# Side-chain swaps in a minibinder against an Arthrobacter DUF1877 protein

The target was a DUF1877 domain-containing protein from Arthrobacter.

Target sequence: MGIRYFALPVPAQLVTIARINPRAFLSDQHFWETWSDPPDRPEGLDLDKAWRDLQQLLGGMDSEPMRDAYELVRGEVTHYGYGWIPYDRVLSAEEVLKVASDLAVADLARLYQEYTPQVSPDWAAIMDGRRDYVESYLEAARKFTTELAGMGLGLIYSIG

Starting minibinder: MKTKIEELKEQLEALAKALYIAMDLFDKYASDKEITKILEAIKKALKDQMRILIKELMEESKQ

In silico complex, binder last:
């Protein structure tokens, strides 16, 4: 139980169409089976709940512009009552290239060093205790975005 | 003057918008069995046509 993240590759030609109805592209397995034949489609990305740690670490400095990698995890669900509406977003092939390039040089230890002074000590301790968990998902994000960038693909992701 | 790729994209955009509306209506009327049966058929028809056009677009893009 909790708000989770997954992403799927999107052919560059379908990016504008996916932006019109991202929910259909995220939820309808038949669309994904139709646009690519196995094994040509890259595997999706699952960041589980680590998207929150990555969102904070990649975008967390008050006076700095957001780094390109932040665009992979930007967003927040729309809360209502006891539920939420997912946040869905499409990145073009060009945006994926920028994300992949930034993720390739991202240093998790440095990100923690820069970010944790900006939050409460209790929150910093919680984040530090999840460091190995977050590191494994950052590595998965690097692999995913590097593969997509190399193939000239966009992506669609959902936080929800 | 439209290319084949431009025509396919326009058709897909129109279908994606129609499917968005059908999906929204399906959620809104989820408890009505007669309405949801109709909307399920509409969603299926739209998805089937989109699947055909997506295949055509991807093939045309290889050239």
């Amino acid at each position: 139980m909790g708000i989770r993240y997954f992403a799927l590759p999107v052919p560059a030609q379908l990016v504008t169409i996916a932006r019109i109805n991202p929910r259909a592209f995220l939820s309808d397995q038949h669309f994904w089976e139709t646009w690519s034949d196995p094994p040509d489609r890259p595997e999706g990305l699952d960041l589980d709940k680590a998207w929150r740690d990555l969102q904070q670490l990649l975008g967390g400095m008050d006076s700095e512009p957001m780094r390109d990698a932040y665009e992979l995890v930007r967003g927040e669900v729309t809360h209502y009552g006891y539920g939420w509406i997912p946040y869905d977003r499409v990145l073009s092939a060009e945006e994926v290239l920028k994300v992949a390039s930034d993720l390739a040089v991202a240093d998790l230890a440095r990100l923690y060093q820069e970010y944790t002074p900006q939050v409460s000590p209790d929150w910093a301790a919680i984040m530090d205790g999840r460091r190995d968990y977050v590191e494994s998902y950052l590595e998965a994000a690097r692999k995913f975005t590097t593969e997509l960038a190399g193939m000239g693909l966009g992506l669609i992701y959902s936080i929800g | 003057m439209k290319t084949k790729i431009e025509e396919l994209k326009e058709q897909l955009e129109a279908l994606a918008k129609a499917l968005y509306i059908a999906m929204d209506l399906f959620d809104k009327y989820a408890s009505d069995k007669e309405i949801t049966k109709i909307l399920e058929a509409i969603k299926k028809a739209l998805k089937d046509q989109m699947r055909i056009l997506i295949k055509e677009l991807m093939e045309e893009s290889k050239q």

All structures and outcomes described here were predicted by computation, and none was measured in an experiment.

## A16N/M23Q

A16N/M23Q came out far behind the starting baseline in the prediction. Binder A16 had rested against target I20, with a backbone hydrogen bond to target N21, while binder M23 lay against target R23 and A24. The candidate could not be placed reliably, so crowding by asparagine was only a possible cause.

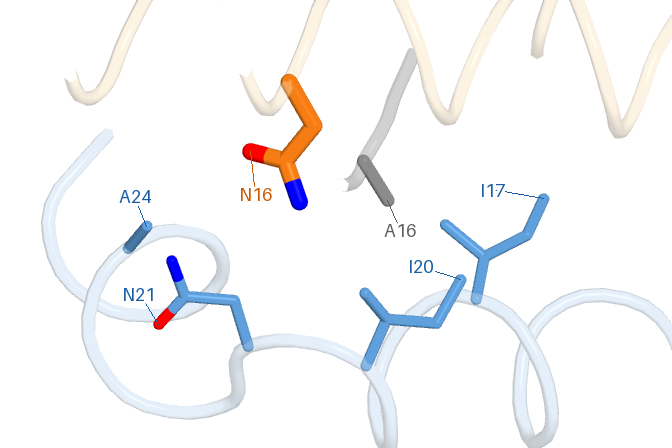
A16N beside target I17, I20, N21 and A24, with the old side chain gray, the new one orange and target residues blue. Each close-up shows one of several predicted models, with close polar atoms joined by dashes; some don't hold up in repeat predictions, and the text doesn't count them.

## E13A/M58V

E13A/M58V was predicted to weaken binding. Alanine only grazed target I20, which the glutamate had leaned on, and valine met target W35 instead of P11 and Q13. Both shorter side chains may have given up useful reach.

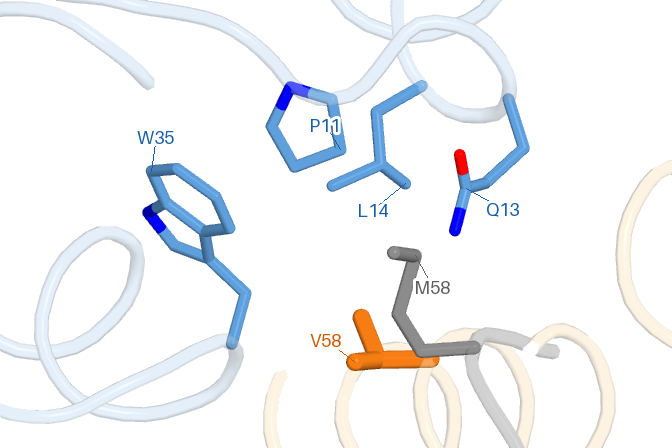
M58V with target P11, Q13, L14 and W35.

## M23Y/K47L

The M23Y/K47L candidate was expected to be a weaker binder. Tyrosine kept the methionine's partners and added target N21. Leucine stayed against target F31 but could not replace the lysine's salt bridge to target D28, a plausible cost.

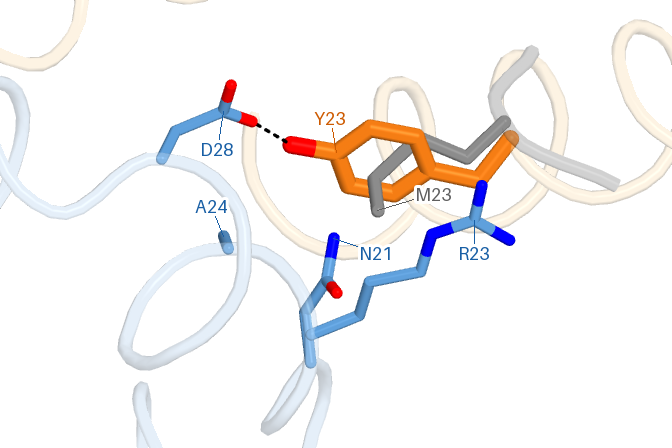
M23Y among target N21, R23, A24 and D28.

## E13V/I54T

E13V/I54T was predicted to diminish binding. Valine still met target I20, but threonine kept only L14 of the target's L14/W35 pair, suggesting that a small polar residue suited this greasy patch poorly. Binder A16 also lost its hydrogen bond, and binder K47 its hold on target D28 and F31.

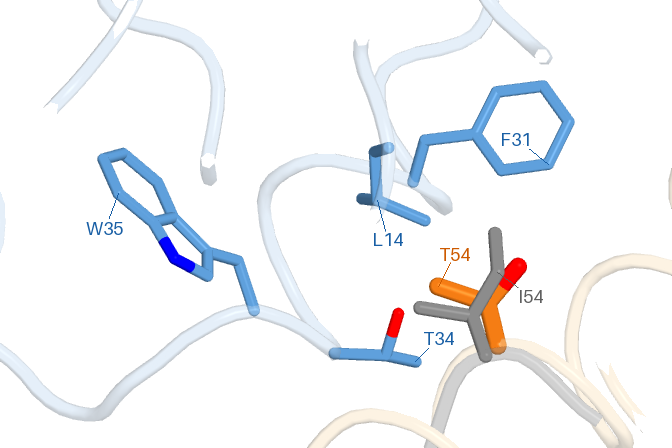
I54T facing target L14, F31, T34 and W35.

## L12F/Y20I

The prediction put L12F/Y20I far behind the baseline. Binder L12 and Y20 had touched target I17 and N21, respectively. No dependable arrangement emerged afterwards, leaving the cause unresolved.

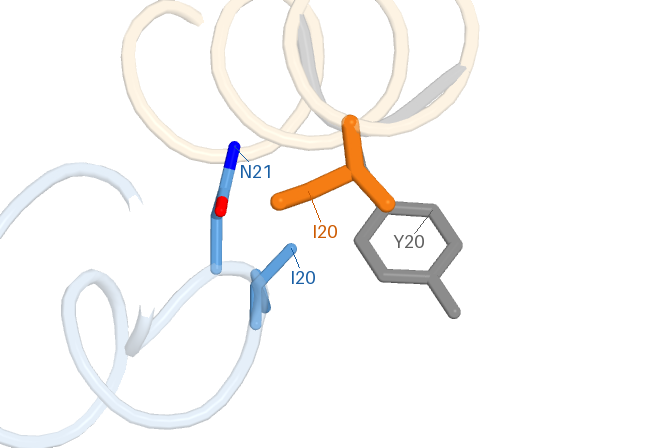
Y20I laid onto the earlier design's pose, near target I20 and N21.

## D27V/R51V

D27V/R51V was predicted to be severely damaging. Binder V51 kept target T34 and gained F31, which binder K47 no longer touched. Binder V27 found no lasting partner where aspartate had paired with target R23, so the missing salt bridge was a likely contributor.

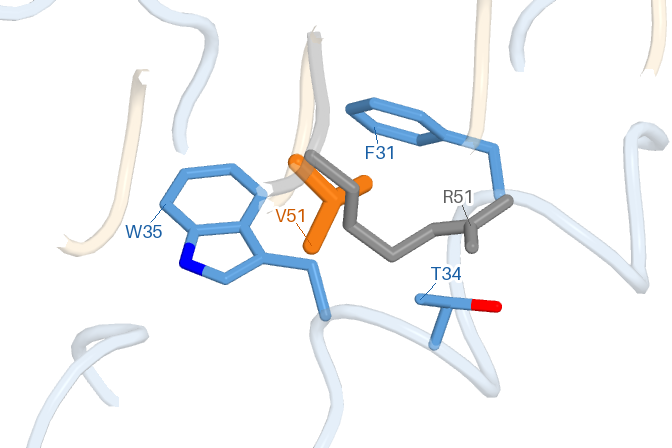
R51V near target F31, T34 and W35, with the old binder laid onto the new pose.

## L12I/K17E

L12I/K17E came out behind in the prediction. The two positions still met target I17 and I20, respectively, so the contacts did not explain the decline.

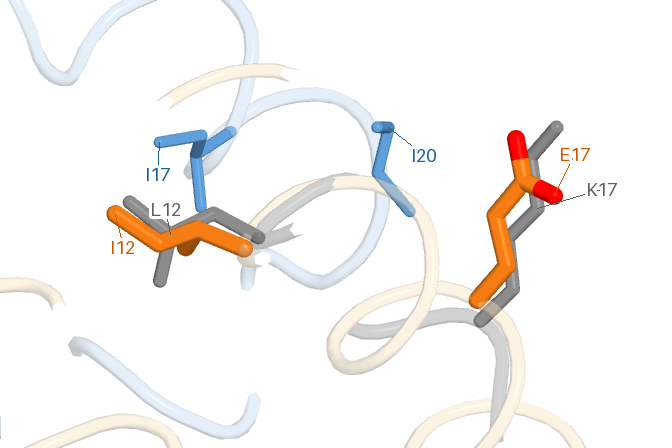
L12I and K17E alongside target I17 and I20.

## E13T/K17P

E13T/K17P was predicted to weaken binding sharply. Threonine only brushed target I20, while proline kept the lysine's contact with it. Proline lacks the amide hydrogen that a helix relies on, so it may have strained the binder's first helix.

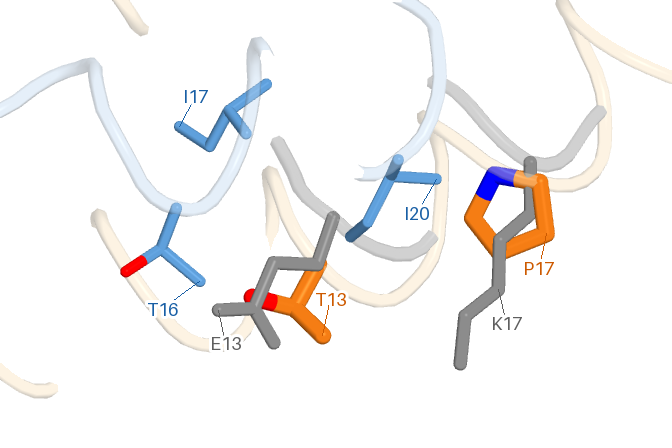
E13T and K17P with target T16, I17 and I20.

## M50I/L57Q

With M50I/L57Q, the design was expected to be a much weaker binder. Binder M50 had lain against target F31, and binder L57 against target Q13. Losing a flexible methionine or a nonpolar leucine could have mattered, but the new complex was too uncertain to tell.

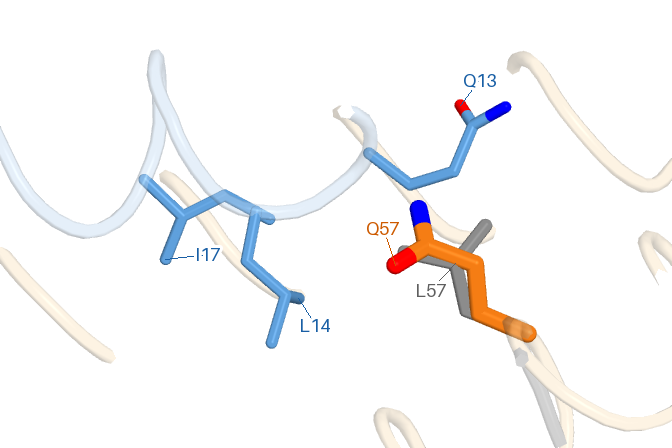
L57Q laid onto the earlier design's pose, near target Q13, L14 and I17.

## E13D/A16S

E13D/A16S was predicted to be damaging. Both new residues stayed against target I20, but the backbone hydrogen bond from binder position 16 to target N21 disappeared. Even a serine hydroxyl may have disturbed that close approach, though the shorter acid could also have contributed.

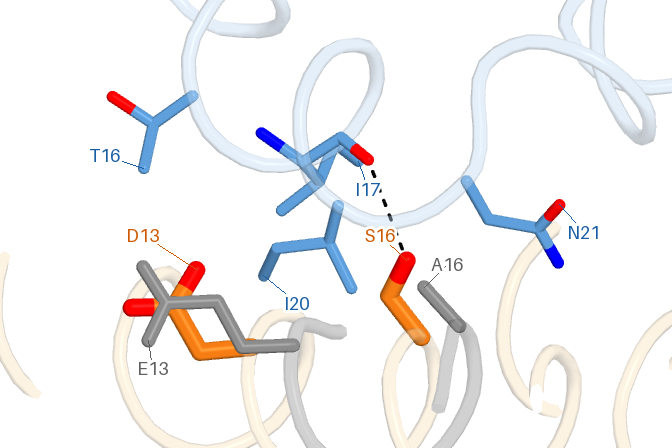
A16S and E13D beside target T16, I17, I20 and N21.

## L19P/I54A

L19P/I54A fell far behind in the prediction. Alanine touched target L14 and F31 but lost W35, and proline, like the leucine before it, only skimmed the target. Although binder E13 gained target I17, binder M23 and D27 lost their partners, including target R23, consistent with proline distorting the first helix.

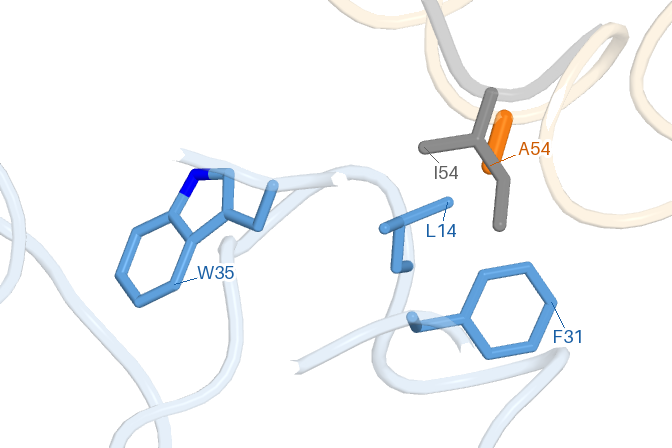
I54A with target L14, F31 and W35.

## K55T/M58D

K55T/M58D was predicted to diminish binding greatly. Binder K55 had only grazed target T34, whereas binder M58 had covered target P11 and Q13. Neither replacement held a contact and the binder sat differently, perhaps because a short, charged aspartate could not stand in for methionine's nonpolar surface.

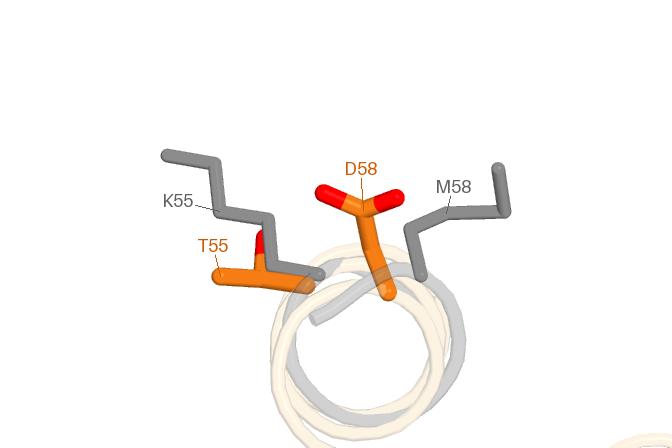
M58D and K55T, with the old binder laid onto the new pose and no target residue near enough to draw.

## R51I/L57I

R51I/L57I was expected to give a weaker binder. Binder I51 added target H30 and F31 to T34, and binder S61 gained a hydrogen bond to target Q13, but binder I57 hardly reached that glutamine. The added contacts apparently did not compensate for what arginine or leucine had supplied.

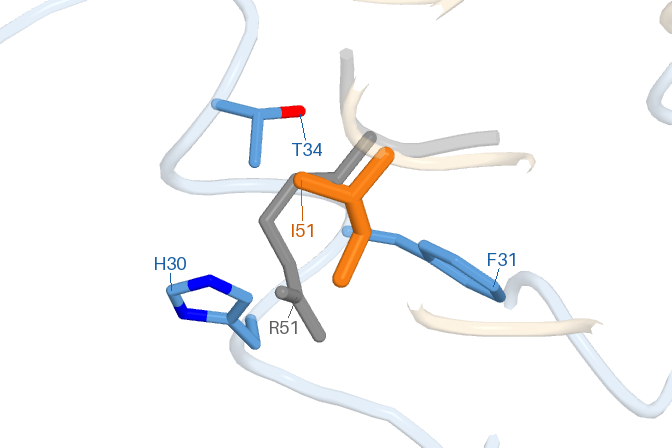
R51I against target H30, F31 and T34.

## K17A/Y20A

K17A/Y20A was predicted to strengthen binding and became the baseline. Binder A17 largely let go of target I20, binder A20 still met target N21, and binder D24 gained a salt bridge to target R23. Trimming two bulky side chains may have let the first helix settle better, though neither swap was tested alone.

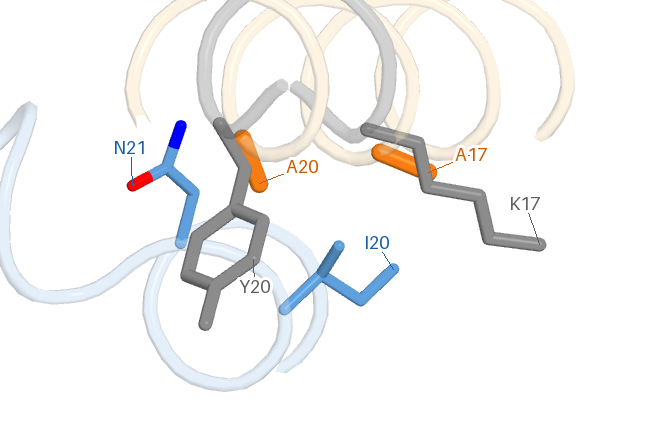
Y20A and K17A beside target I20 and N21.

## L12I/A20M

L12I/A20M came out far behind the new baseline in the prediction. Contacts with target I17 and N21 persisted and offered no explanation. Renewed bulk at binder position 20 was one suspect, but L12I had also featured in an earlier losing candidate.

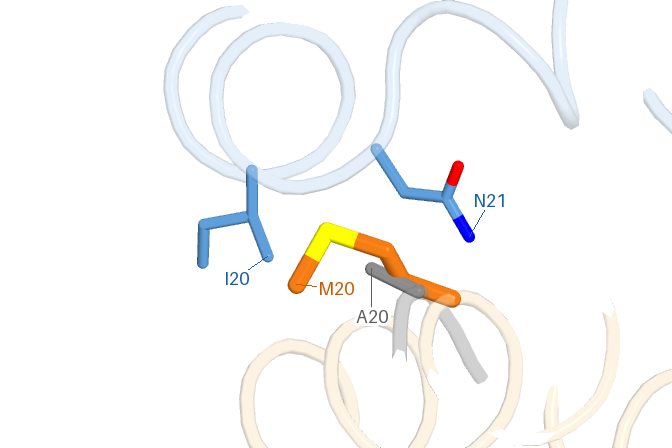
A20M next to target I20 and N21.

## L46Y/I54W

L46Y/I54W was predicted to boost binding and joined K17A/Y20A in the baseline. Tyrosine reached target A24, where leucine had lacked a stable partner. Tryptophan kept target L14 and W35 and added P11 and F31, its broad ring plausibly filling this hydrophobic patch better, although the two swaps could not be credited separately.

Binder M50 and L53 also gained target F25 and L14, respectively, and binder K9 traded packing against target Q13 for a hydrogen bond to its backbone. Binder M23 lost target A24, and binder D24 its salt bridge.

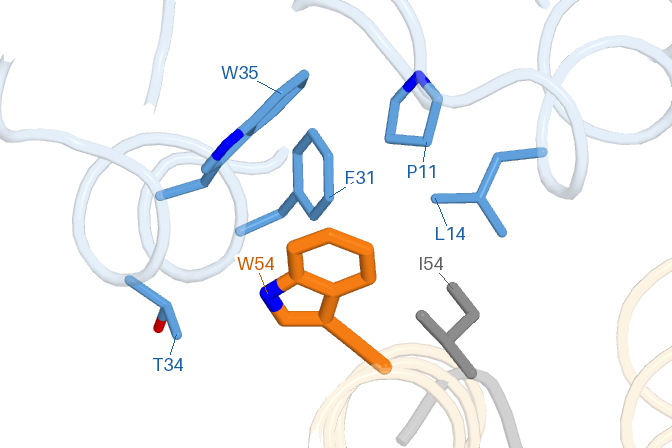
I54W among target P11, L14, F31, T34 and W35.

## K9T/L12G

K9T/L12G was predicted to be tolerated, about level with the baseline, and was not kept. Threonine gave up the hydrogen bond to target Q13, and glycine scarcely touched the leucine's partner, target I17. Binder T9 and M50 both picked up that isoleucine, which may have offset the losses.

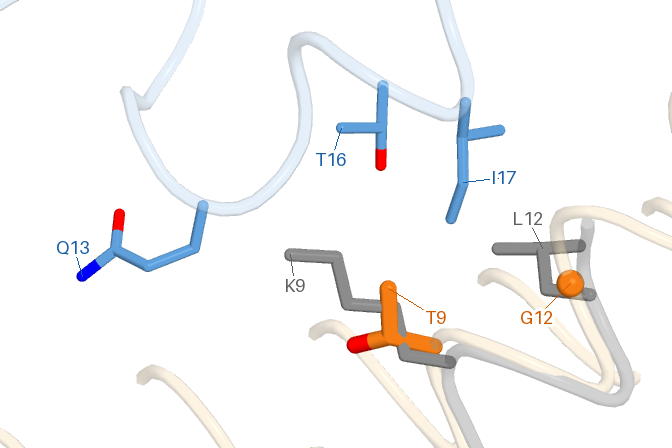
K9T and L12G with target Q13, T16 and I17.

## A16G/L19M

A16G/L19M was predicted to be highly damaging, and no reliable complex emerged. Binder L19 had been peripheral, while binder A16 had sat against target I20 and N21. Glycine removes the methyl group and favors helices less, making it the likelier, though unproven, cause.

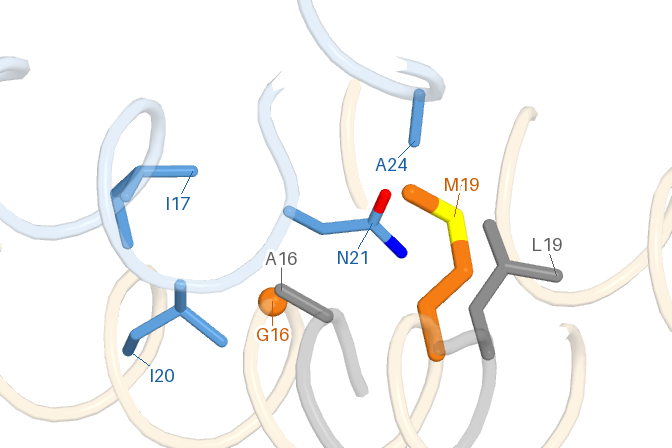
A16G and L19M laid onto the earlier design's pose, near target I17, I20, N21 and A24.

## E13D/W54H

The E13D/W54H candidate was expected to be a far weaker binder. Binder E13 had hydrogen-bonded to target T16 and touched I17 and I20, while binder W54 had spanned the hydrophobic patch. A shorter acid and a smaller, more polar ring may have loosened both sites, but the placement was too uncertain to confirm it.

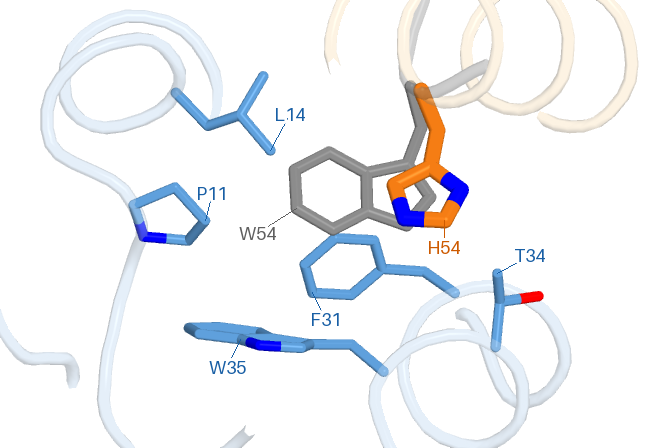
W54H laid onto the earlier design's pose, near target P11, L14, F31, T34 and W35.

## K17A/Y20A/L46Y/I54W and what the target wants

The best design carried K17A/Y20A/L46Y/I54W and came out far ahead of the start in the prediction, with a confidently modelled interface.

Final sequence: MKTKIEELKEQLEALAAALAIAMDLFDKYASDKEITKILEAIKKAYKDQMRILWKELMEESKQ

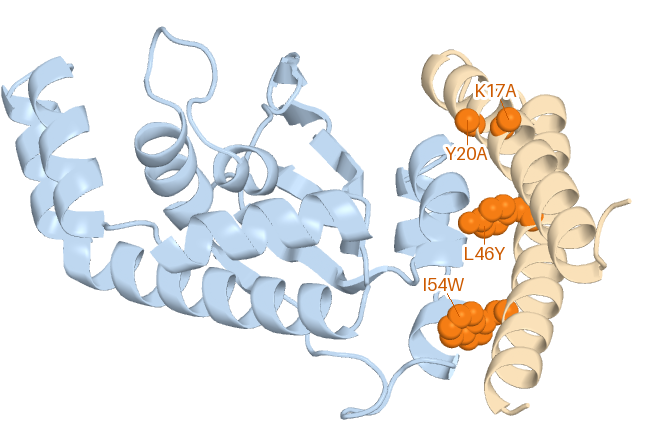
The whole final complex, with the target pale blue, the binder pale orange and side chains that differ from the start as orange spheres.

On the binder's second helix, the predictions favored large hydrophobic side chains: W54 against target P11, L14, F31 and W35, supported by M50, L53 and L57, with Y46 reaching target A24. On the first helix, they favored alanines at 16, 17 and 20, near target I20 and N21. Acids flanked these alanines, with binder E13 reaching target T16 and binder D27 pairing with target R23.

The predictions disfavored prolines in the first helix, replacing binder A16 or D27, bulk at position 20, smaller or more polar residues at 54, and aspartate at 58. Because every swap came paired with another, these preferences for single positions remained inferences.